Side-chain swaps in an antibody against an RNA 2',3'-cyclic phosphodiesterase

The target is the RNA 2',3'-cyclic phosphodiesterase of Jeotgalibacillus, or possibly one domain of it: MQLEALEMSNPHYFIAAELPADVKEKIEKQKKQWSEKFKFKQWTHMEDLHITLAFLGAADEKEIEQYQRYLKEKIPELPAADLVIERTDYFGREANPRIFWIGPKDELGLQTLYNLVQQIVAKAGGTTEKRPYRPHITLAKKWIGNETFQLPESIQAIDFTVSSVALYRIHPAESPKYEVVARFMMQQ

The starting antibody Fv, numbered sequentially along its heavy (H:) and light (L:) chains, is: VH: EVQLVESGGGLVQPGGSLRLSCAASGYISRYLGMNWVRQAPGKGLEWVGWIKRRNGKTTYAADFKRRFTFSLDTSKSTAYLQMNSLRAEDTAVYYCAKMGSENQNTIPVFDVWGQGTLVTVSS VL: DIQMTQSPSSLSASVGDRVTITCSASQDKYSPYNWYQQKPGKAPKVLIYFADKLQSGVPSRFSGSGSGTDFTLTISSLQPEDFATYYCQQLNARGATFGQGTKVEIK

Predicted structure:
């Protein structure tokens, strides 16, 4: 049984830049309008909106304590990152994408934060990402419409500052499904 | 394909002012920063600061905050460096440089530089 | 606050020599280093970015390596056109810092 297998395995975690509440609300407003038009199997809950920095996969308590220790030490060394979210895009096939997302138009501070987190993962013995970083906020997964998906040109620009990073635990059977285990503030 | 051309250098007395220009041709993403770097005769490269093209936000290296001001004229694709209260140690070639990009992602490197413009501060 | 020190400050070498230049930072700021070449009277030109990625059009005899606070530029077989000054750079959200430069001269 899938639920029994998940309960027998270690919980899954990831590290992400947090979105401010007002930013989540602005995204939710547009996402609601798009969800009336676009036929995706799953739409991200407003409280689950985030920018992933690293997937940790299954981890035990000792590993999570180690990640928390490194994050607590290092995240305060980085200044907050100013971002603008304006880009719409997808992963997968254009006509029937696997993931529909929004993201920033190039931001050095976010790239620096990503690099730090990847170094922490490597130092803790985890597997780092080798592909170029593609910062994004997932809005929806798995196109299930019969028609061809038509990517919107953009979202109305949202300016904000990333001031914190969170370690999240995943609860696959819940909605919202991401629990903040710990939060780490960046330098102001 | 992108080209940067600095201008406005010259001879100026200590205490004087000078405005440098960096004109860009070709496409540069509005999210990329325009950087100023200087090099005194026989010395190394020194970053002066940058200005973001999208919103005009500036960051200056500590030694320059008080006397140097960046600005933009996006209608002319030109960045400016206003230098005030000039000193002999400000004598240098001043370069502008742009942040790199690849597939719409920022690449944190100065991939295109202008030819430089010489500023000489001397009485 | 970050200090970047290149070693050596200058060197003399012959065509065909293997040349190694190191760059060390006083603190890790979590950005990989870039490497630039500058010839007299010219603007700097990028060779290596993200510590080990070769810029388009740069010969494969140039390579970069390193992580954290210690980075290396290597020229595997020095050519006549490689006599120049080389700079490392760290670039992050707070700005850029250059090393003091390494002048490579013909022996």
């Amino acid at each position: 049984m899938q639920l029994e297998a998940l309960e027998m395995s270690n919980p899954h975690y990831f590290i992400a830049a947090e979105l401010p509440a007002d930013v989540k609300e602005k995204i939710e407003k547009q996402k609601k309008q798009w969800s009336e038009k676009f036929k995706f199997k799953q739409w991200t809950h407003m409280e689950d909106l985030h920018i992933t920095l690293a997937f940790l996969g299954a981890a035990d308590e000792k590993e999570i304590e180690q990640y928390q220790r490194y994050l607590k030490e290092k995240i305060p060394e980085l200044p907050a990152a100013d971002l603008v979210i304006e880009r719409t895009d997808y992963f997968g096939r254009e006509a029937n994408p696997r993931i529909f997302w929004i993201g920033p138009k190039d931001e050095l501070g976010l790239q620096t934060l990503y690099n730090l987190v990847q170094q922490i993962v490597a130092k803790a013995g985890g597997t780092t990402e080798k592909r170029p970083y593609r910062p994004h906020i997932t809005l929806a997964k798995k196109w299930i419409g019969n028609e061809t998906f038509q990517l919107p040109e953009s979202i109305q620009a949202i300016d904000f500052t990333v001031s914190s990073v969170a370690l999240y635990r995943i609860h696959p059977a819940e909605s919202p499904k991401y629990e903040v285990v710990a939060r780490f503030m960046m330098q102001q | 394909e992108v080209q940067l051309v600095e201008s406005g250098g010259g001879l100026v007395q200590p205490g004087g002012s000078l405005r440098l220009s960096c004109a860009a041709s070709g496409y540069i993403s509005r999210y990329l920063g325009m950087n100023w770097v200087r090099q005194a005769p026989g010395k190394g490269l020194e970053w002066v600061g940058w200005i973001k093209r999208r919103n005009g936000k500036t960051t200056y290296a500590a030694d320059f905050k008080r006397r140097f001001t960046f600005s933009l004229d996006t209608s002319k694709s030109t960045a400016y460096l206003q230098m005030n209260s000039l000193r002999a140690e400000d004598t240098a070639v001043y370069y502008c440089a742009k942040m790199g990009s690849e597939n719409q992602n920022t690449i944190p490197v100065f991939d295109v530089w202008g030819q430089g413009t010489l500023v000489t501060v001397s009485s | 606050d970050i200090q970047m020190t290149q070693s050596p400050s200058s060197l003399s070498a012959s065509v065909g020599d293997r040349v190694t230049i190191t760059c060390s930072a006083s603190q890790d700021k979590y950005s990989p280093y870039n490497w630039y070449q500058q010839k007299p009277g010219k603007a700097p030109k990028v060779l290596i970015y993200f510590a080990d990625k070769l810029q388009s059009g740069v010969p494969s005899r140039f390579s970069g390596s390193g992580s954290g606070t210690d980075f290396t530029l290597t020229i595997s077989s020095l050519q006549p056109e490689d006599f120049a000054t080389y700079y490392c750079q760290q670039l992050n959200a707070r700005g850029a810092t250059f090393g003091q430069g390494t002048k490579v001269e013909i022996k």

Every structure and every effect on binding described here comes from computation, not experiment.

Step 1, H:Y31→L/H:P108→L, yields a binder predicted to grip the target less firmly than the starting design, our first template. In CDR-H1, H:Y31 rests on the target's V84 and K105 and hydrogen-bonds to E86 (unprefixed residues are the target's), while H:P108 in CDR-H3 only grazes L108. Leucine cannot make the tyrosine's hydrogen bond, but the variant has no reliable pose, so the cause is uncertain.

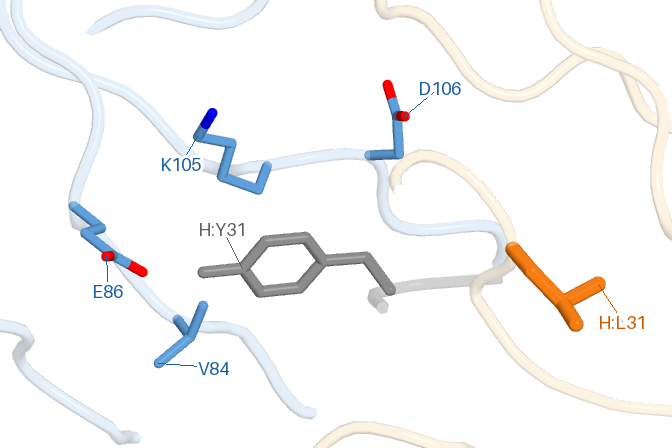
H:Y31→L laid onto the template's pose near V84, E86 and K105, with the old side chain gray, the new one orange and target residues blue. Each close-up shows one of several predicted models, with close polar atoms joined by dashes; a bond that most other predictions lack is treated as absent in the text.

In step 2, the H:Y31→F/H:T106→G variant's engagement with the target likely fades. Phenylalanine keeps the ring but lacks the hydroxyl, and glycine removes a CDR-H3 side chain that brushes D106 and E107. Again no dependable pose emerges. Both H:Y31 replacements forfeit the bond to E86, a plausible shared cause, though neither is tested alone.

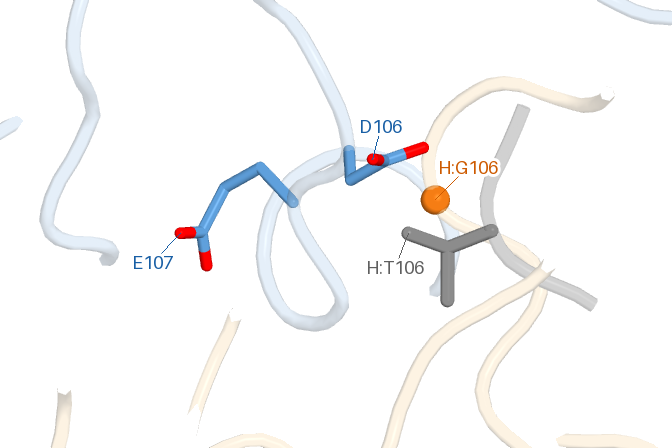
H:T106→G beside target D106 and E107.

In step 3, the binder bearing H:P108→F/H:D111→A is predicted to engage the target more tightly than the template does. H:F108 lies against E107, L108 and Q111, where a helix begins, and H:K52 in CDR-H2 gains a salt bridge to E107. The broad ring probably covers surface that proline could hardly reach. H:111 makes no lasting contact as either residue, though removing its charge could help indirectly. Both swaps enter the template.

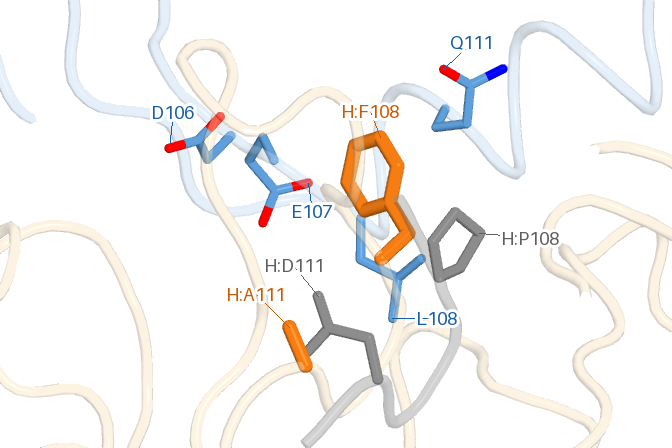
H:P108→F/H:D111→A with target D106, E107, L108 and Q111.

Under step 4's H:K57→R/L:Y30→F, predicted affinity goes down sharply. H:K57 in CDR-H2 forms a salt bridge with D82. L:Y30 in CDR-L1 sits against the helical L116 and Q119 and hydrogen-bonds to E77, with a backbone bond to N115. Arginine keeps the charge, whereas phenylalanine has no hydroxyl to offer E77, making it the likelier culprit. The variant cannot be placed with confidence, so this remains an inference.

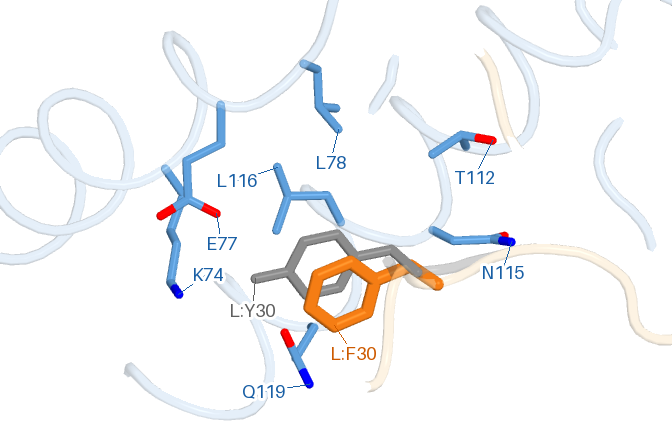
L:Y30→F among target E77, N115, L116 and Q119.

Step 5 is L:D28→P, and modelled binding deteriorates greatly. L:D28 only skims Q119, too little contact to explain the loss, and the variant has no trustworthy pose. Proline restricts the backbone and removes an amide hydrogen, so it may distort the loop that presents L:Y30.

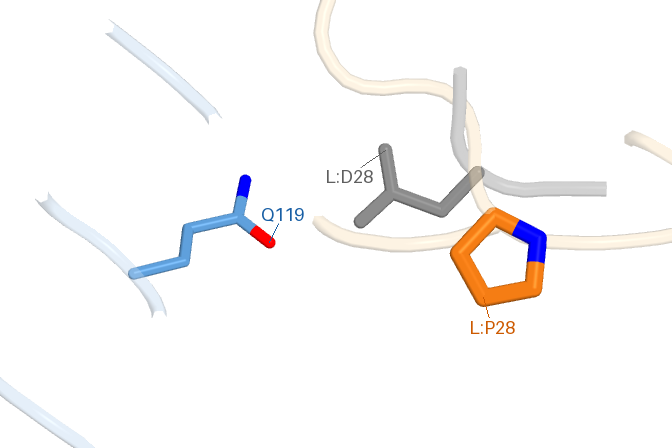
L:D28→P next to target Q119.

In step 6, the L:Y30→H/L:A93→Y form is predicted to perform far worse than the template. Histidine still meets L116 and Q119, and hydrogen-bonds to the latter, but the bonds to E77 and N115 vanish. In CDR-L3, L:A93 lightly touches P79, L108, G109 and T112; tyrosine there settles on P79, while L:R94 loses P79 and Q187. L:S31 also loses its bond to T112. New heavy-chain contacts with R87 and D106 do not compensate. Histidine may be too short to reach E77, or the added ring may crowd its neighbors.

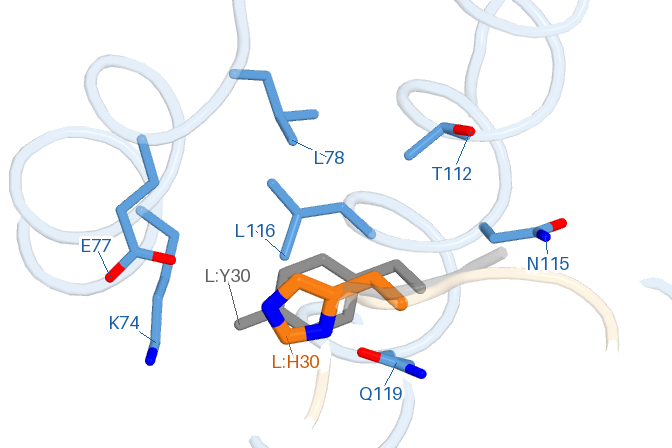
L:Y30→H among target E77, N115, L116 and Q119.

Step 7, L:S31→L/L:L91→E, yields a binder expected to grip the target much less firmly. L:S31 hydrogen-bonds to T112, and L:L91 in CDR-L3 lies against L108. The swaps remove a hydroxyl from a polar contact and put a charge against a hydrophobic side chain. Either mismatch could matter, and the model finds no convincing pose to tell them apart.

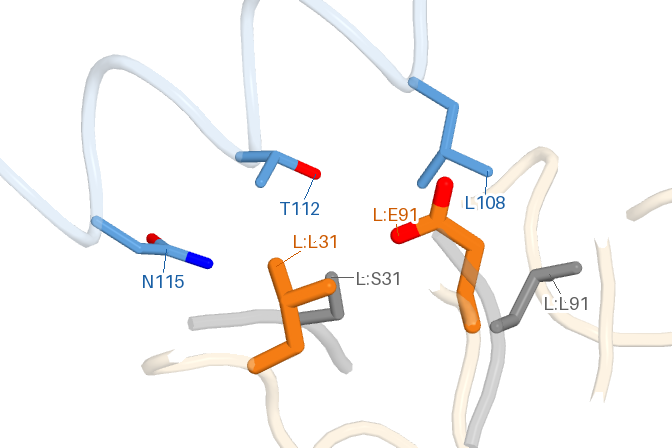
L:S31→L/L:L91→E laid onto the template's pose near target L108, T112 and N115.

In step 8, the H:N105→Q/L:K53→R variant's engagement likely intensifies. Neither original residue holds a steady contact. Now H:Q105 in CDR-H3 hydrogen-bonds to the backbone of Y133, and L:R53 in CDR-L2 leans on P132. H:N103 gains a backbone bond to R87, while the bond from L:S31 to T112 is lost. Both new side chains are longer, which may let them reach this target loop. The pair is carried forward.

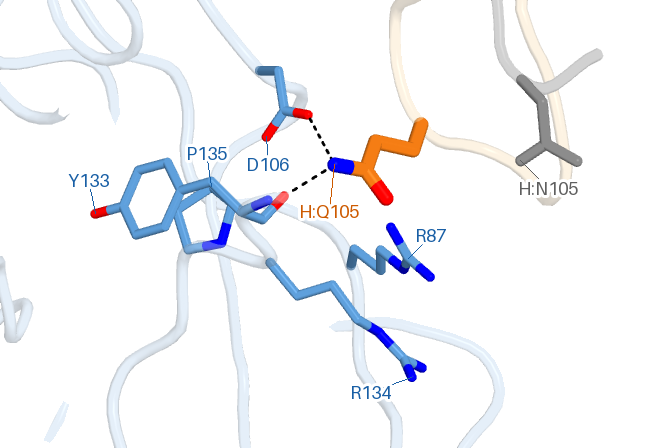
H:N105→Q near target Y133, R134 and P135, with the old binder laid onto the new pose.

In step 9, the binder bearing H:N103→Y is predicted to engage less tightly than the template. The backbone bond to R87 gives way to a glancing contact, and L:P32 no longer rests on L108. Since a backbone bond depends on loop position, the bulky ring probably shifts CDR-H3.

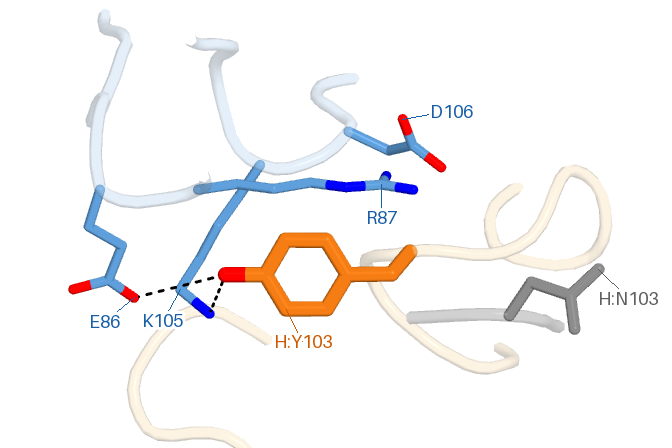
H:N103→Y near target E86 and R87, with the old binder laid onto the new pose.

Under step 10's L:N92→D, computed affinity holds about steady. Both residues merely brush L108, so this CDR-L3 side chain seems peripheral enough to tolerate a charge. The template keeps asparagine.

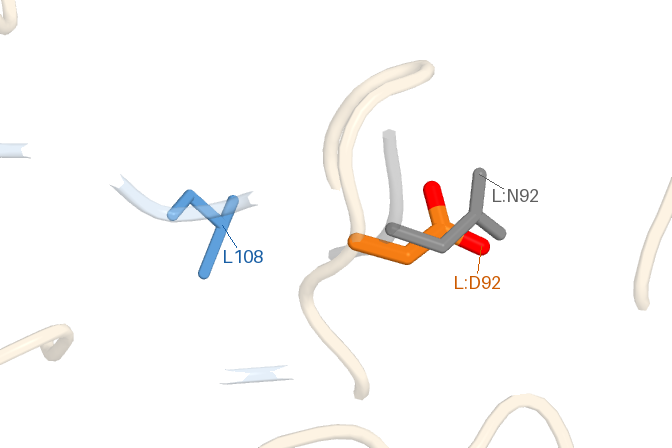
L:N92→D beside target L108.

Step 11 is H:Q104→P/L:R53→V, and predicted binding deteriorates markedly. H:Q104 makes a backbone bond to R87; proline lies on R134 instead, and the bonds from H:N103 to R87 and H:Q105 to Y133 disappear too. Valine loses hold of P132. New contacts from H:I107 to D106 and L:R94 to the E77 backbone fall short. Proline may reshape CDR-H3, while valine is probably too short.

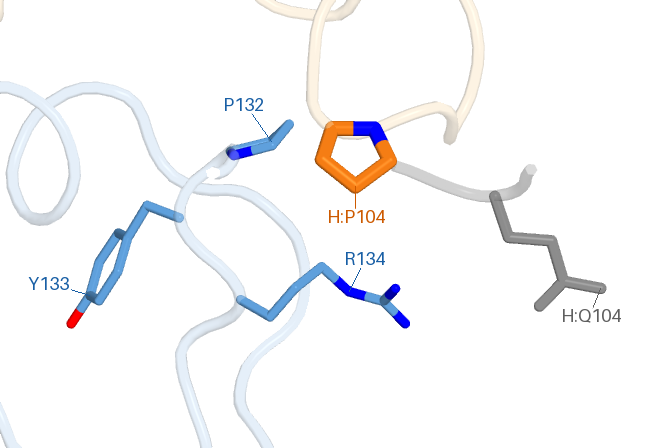
H:Q104→P near target P132, Y133 and R134, with the old binder laid onto the new pose.

In step 12, the H:R54→Y/L:R53→K form is expected to perform worse than the template. In CDR-H2, tyrosine retains the contact with V84 and lies against D159, but replaces a salt bridge to that aspartate with a neutral hydrogen bond, which probably suits it less. Lysine fails to hold P132 despite its charge. As in step 11, the H:N103 and H:Q105 bonds go, hinting that L:R53 helps support them.

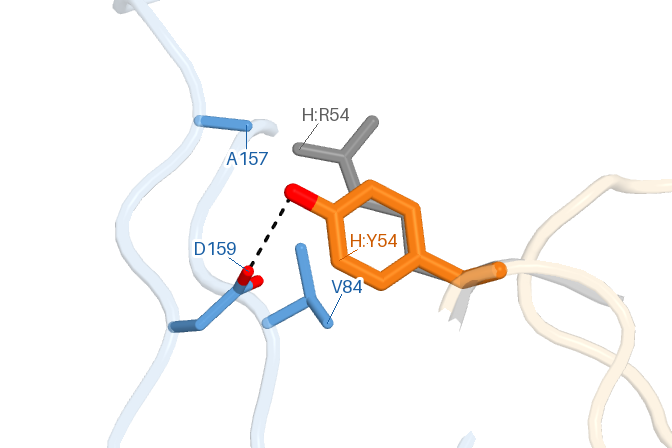
H:R54→Y with target V84, A157 and D159.

Step 13, H:F108→I/L:R53→V, yields a binder predicted to grip far less firmly. The swaps remove the ring lying on E107, L108 and Q111 and the arginine on P132, and no credible pose results. Like leucine in step 1, isoleucine may cover this patch poorly, but both come with a second swap that could explain the loss.

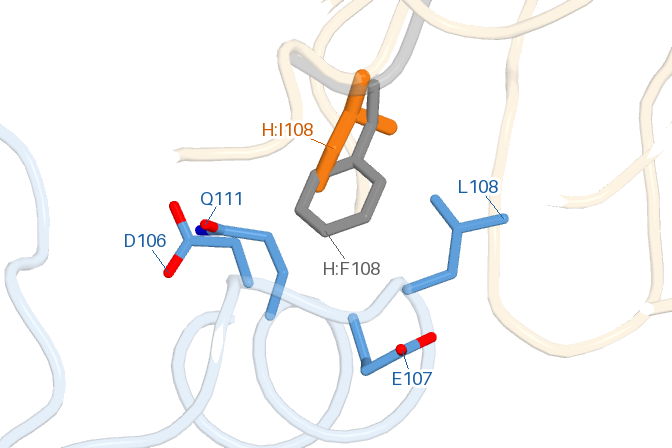
H:F108→I with target E107, L108 and Q111.

In step 14, the L:P32→N variant's engagement likely intensifies greatly. This CDR-L1 position trades proline's contact with L108 for a hydrogen bond to N115. L:A93 now presses on T112 and bonds to it through its backbone, and H:N55 gains a hydrogen bond to D82. Asparagine's amide suits the amide of N115, and losing proline may let the whole binder seat more closely. The swap is kept.

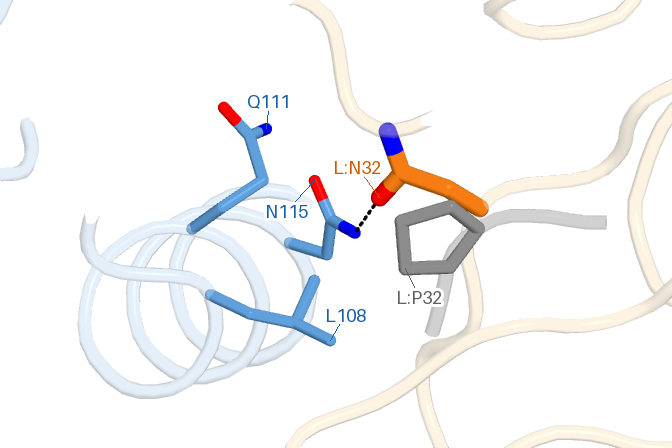
L:P32→N with target L108, Q111 and N115.

The best design overall carries H:N105→Q/H:P108→F/H:D111→A/L:K53→R/L:P32→N. It has a confidently modelled interface and is predicted to bind far better than the starting design: VH: EVQLVESGGGLVQPGGSLRLSCAASGYISRYLGMNWVRQAPGKGLEWVGWIKRRNGKTTYAADFKRRFTFSLDTSKSTAYLQMNSLRAEDTAVYYCAKMGSENQQTIFVFAVWGQGTLVTVSS VL: DIQMTQSPSSLSASVGDRVTITCSASQDKYSNYNWYQQKPGKAPKVLIYFADRLQSGVPSRFSGSGSGTDFTLTISSLQPEDFATYYCQQLNARGATFGQGTKVEIK

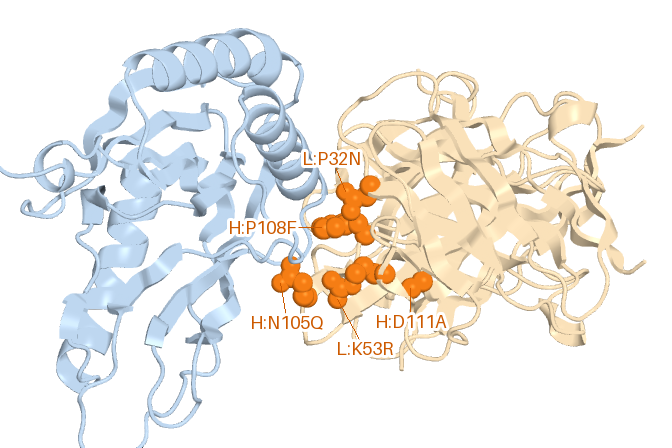
The final complex, with the target pale blue, the binder pale orange and side chains that differ from the start as orange spheres.

The predictions favor a binder that surrounds the target's L108 with hydrophobic side chains: H:W50, L:L91 and an aromatic H:F108 that also covers D106, E107 and Q111. Nearby acidic residues suit positive partners, with H:K52 on E107, H:R54 on D159 and H:K57 on D82, while H:Y31 and H:R54 cover V84. On the light chain, the models favor tyrosine at L:30 to span E77 and L116, asparagine at L:32 for N115, a small L:A93 against T112, and arginines at L:53 and L:94 to reach P132 and P79.

The predictions disfavor proline at L:28 and tyrosine at H:103, the only losing swaps tested alone. Paired swaps suggest also avoiding proline at H:104, a charge at L:91, smaller side chains at H:108 or L:53, and replacement of the tyrosines at H:31 and L:30.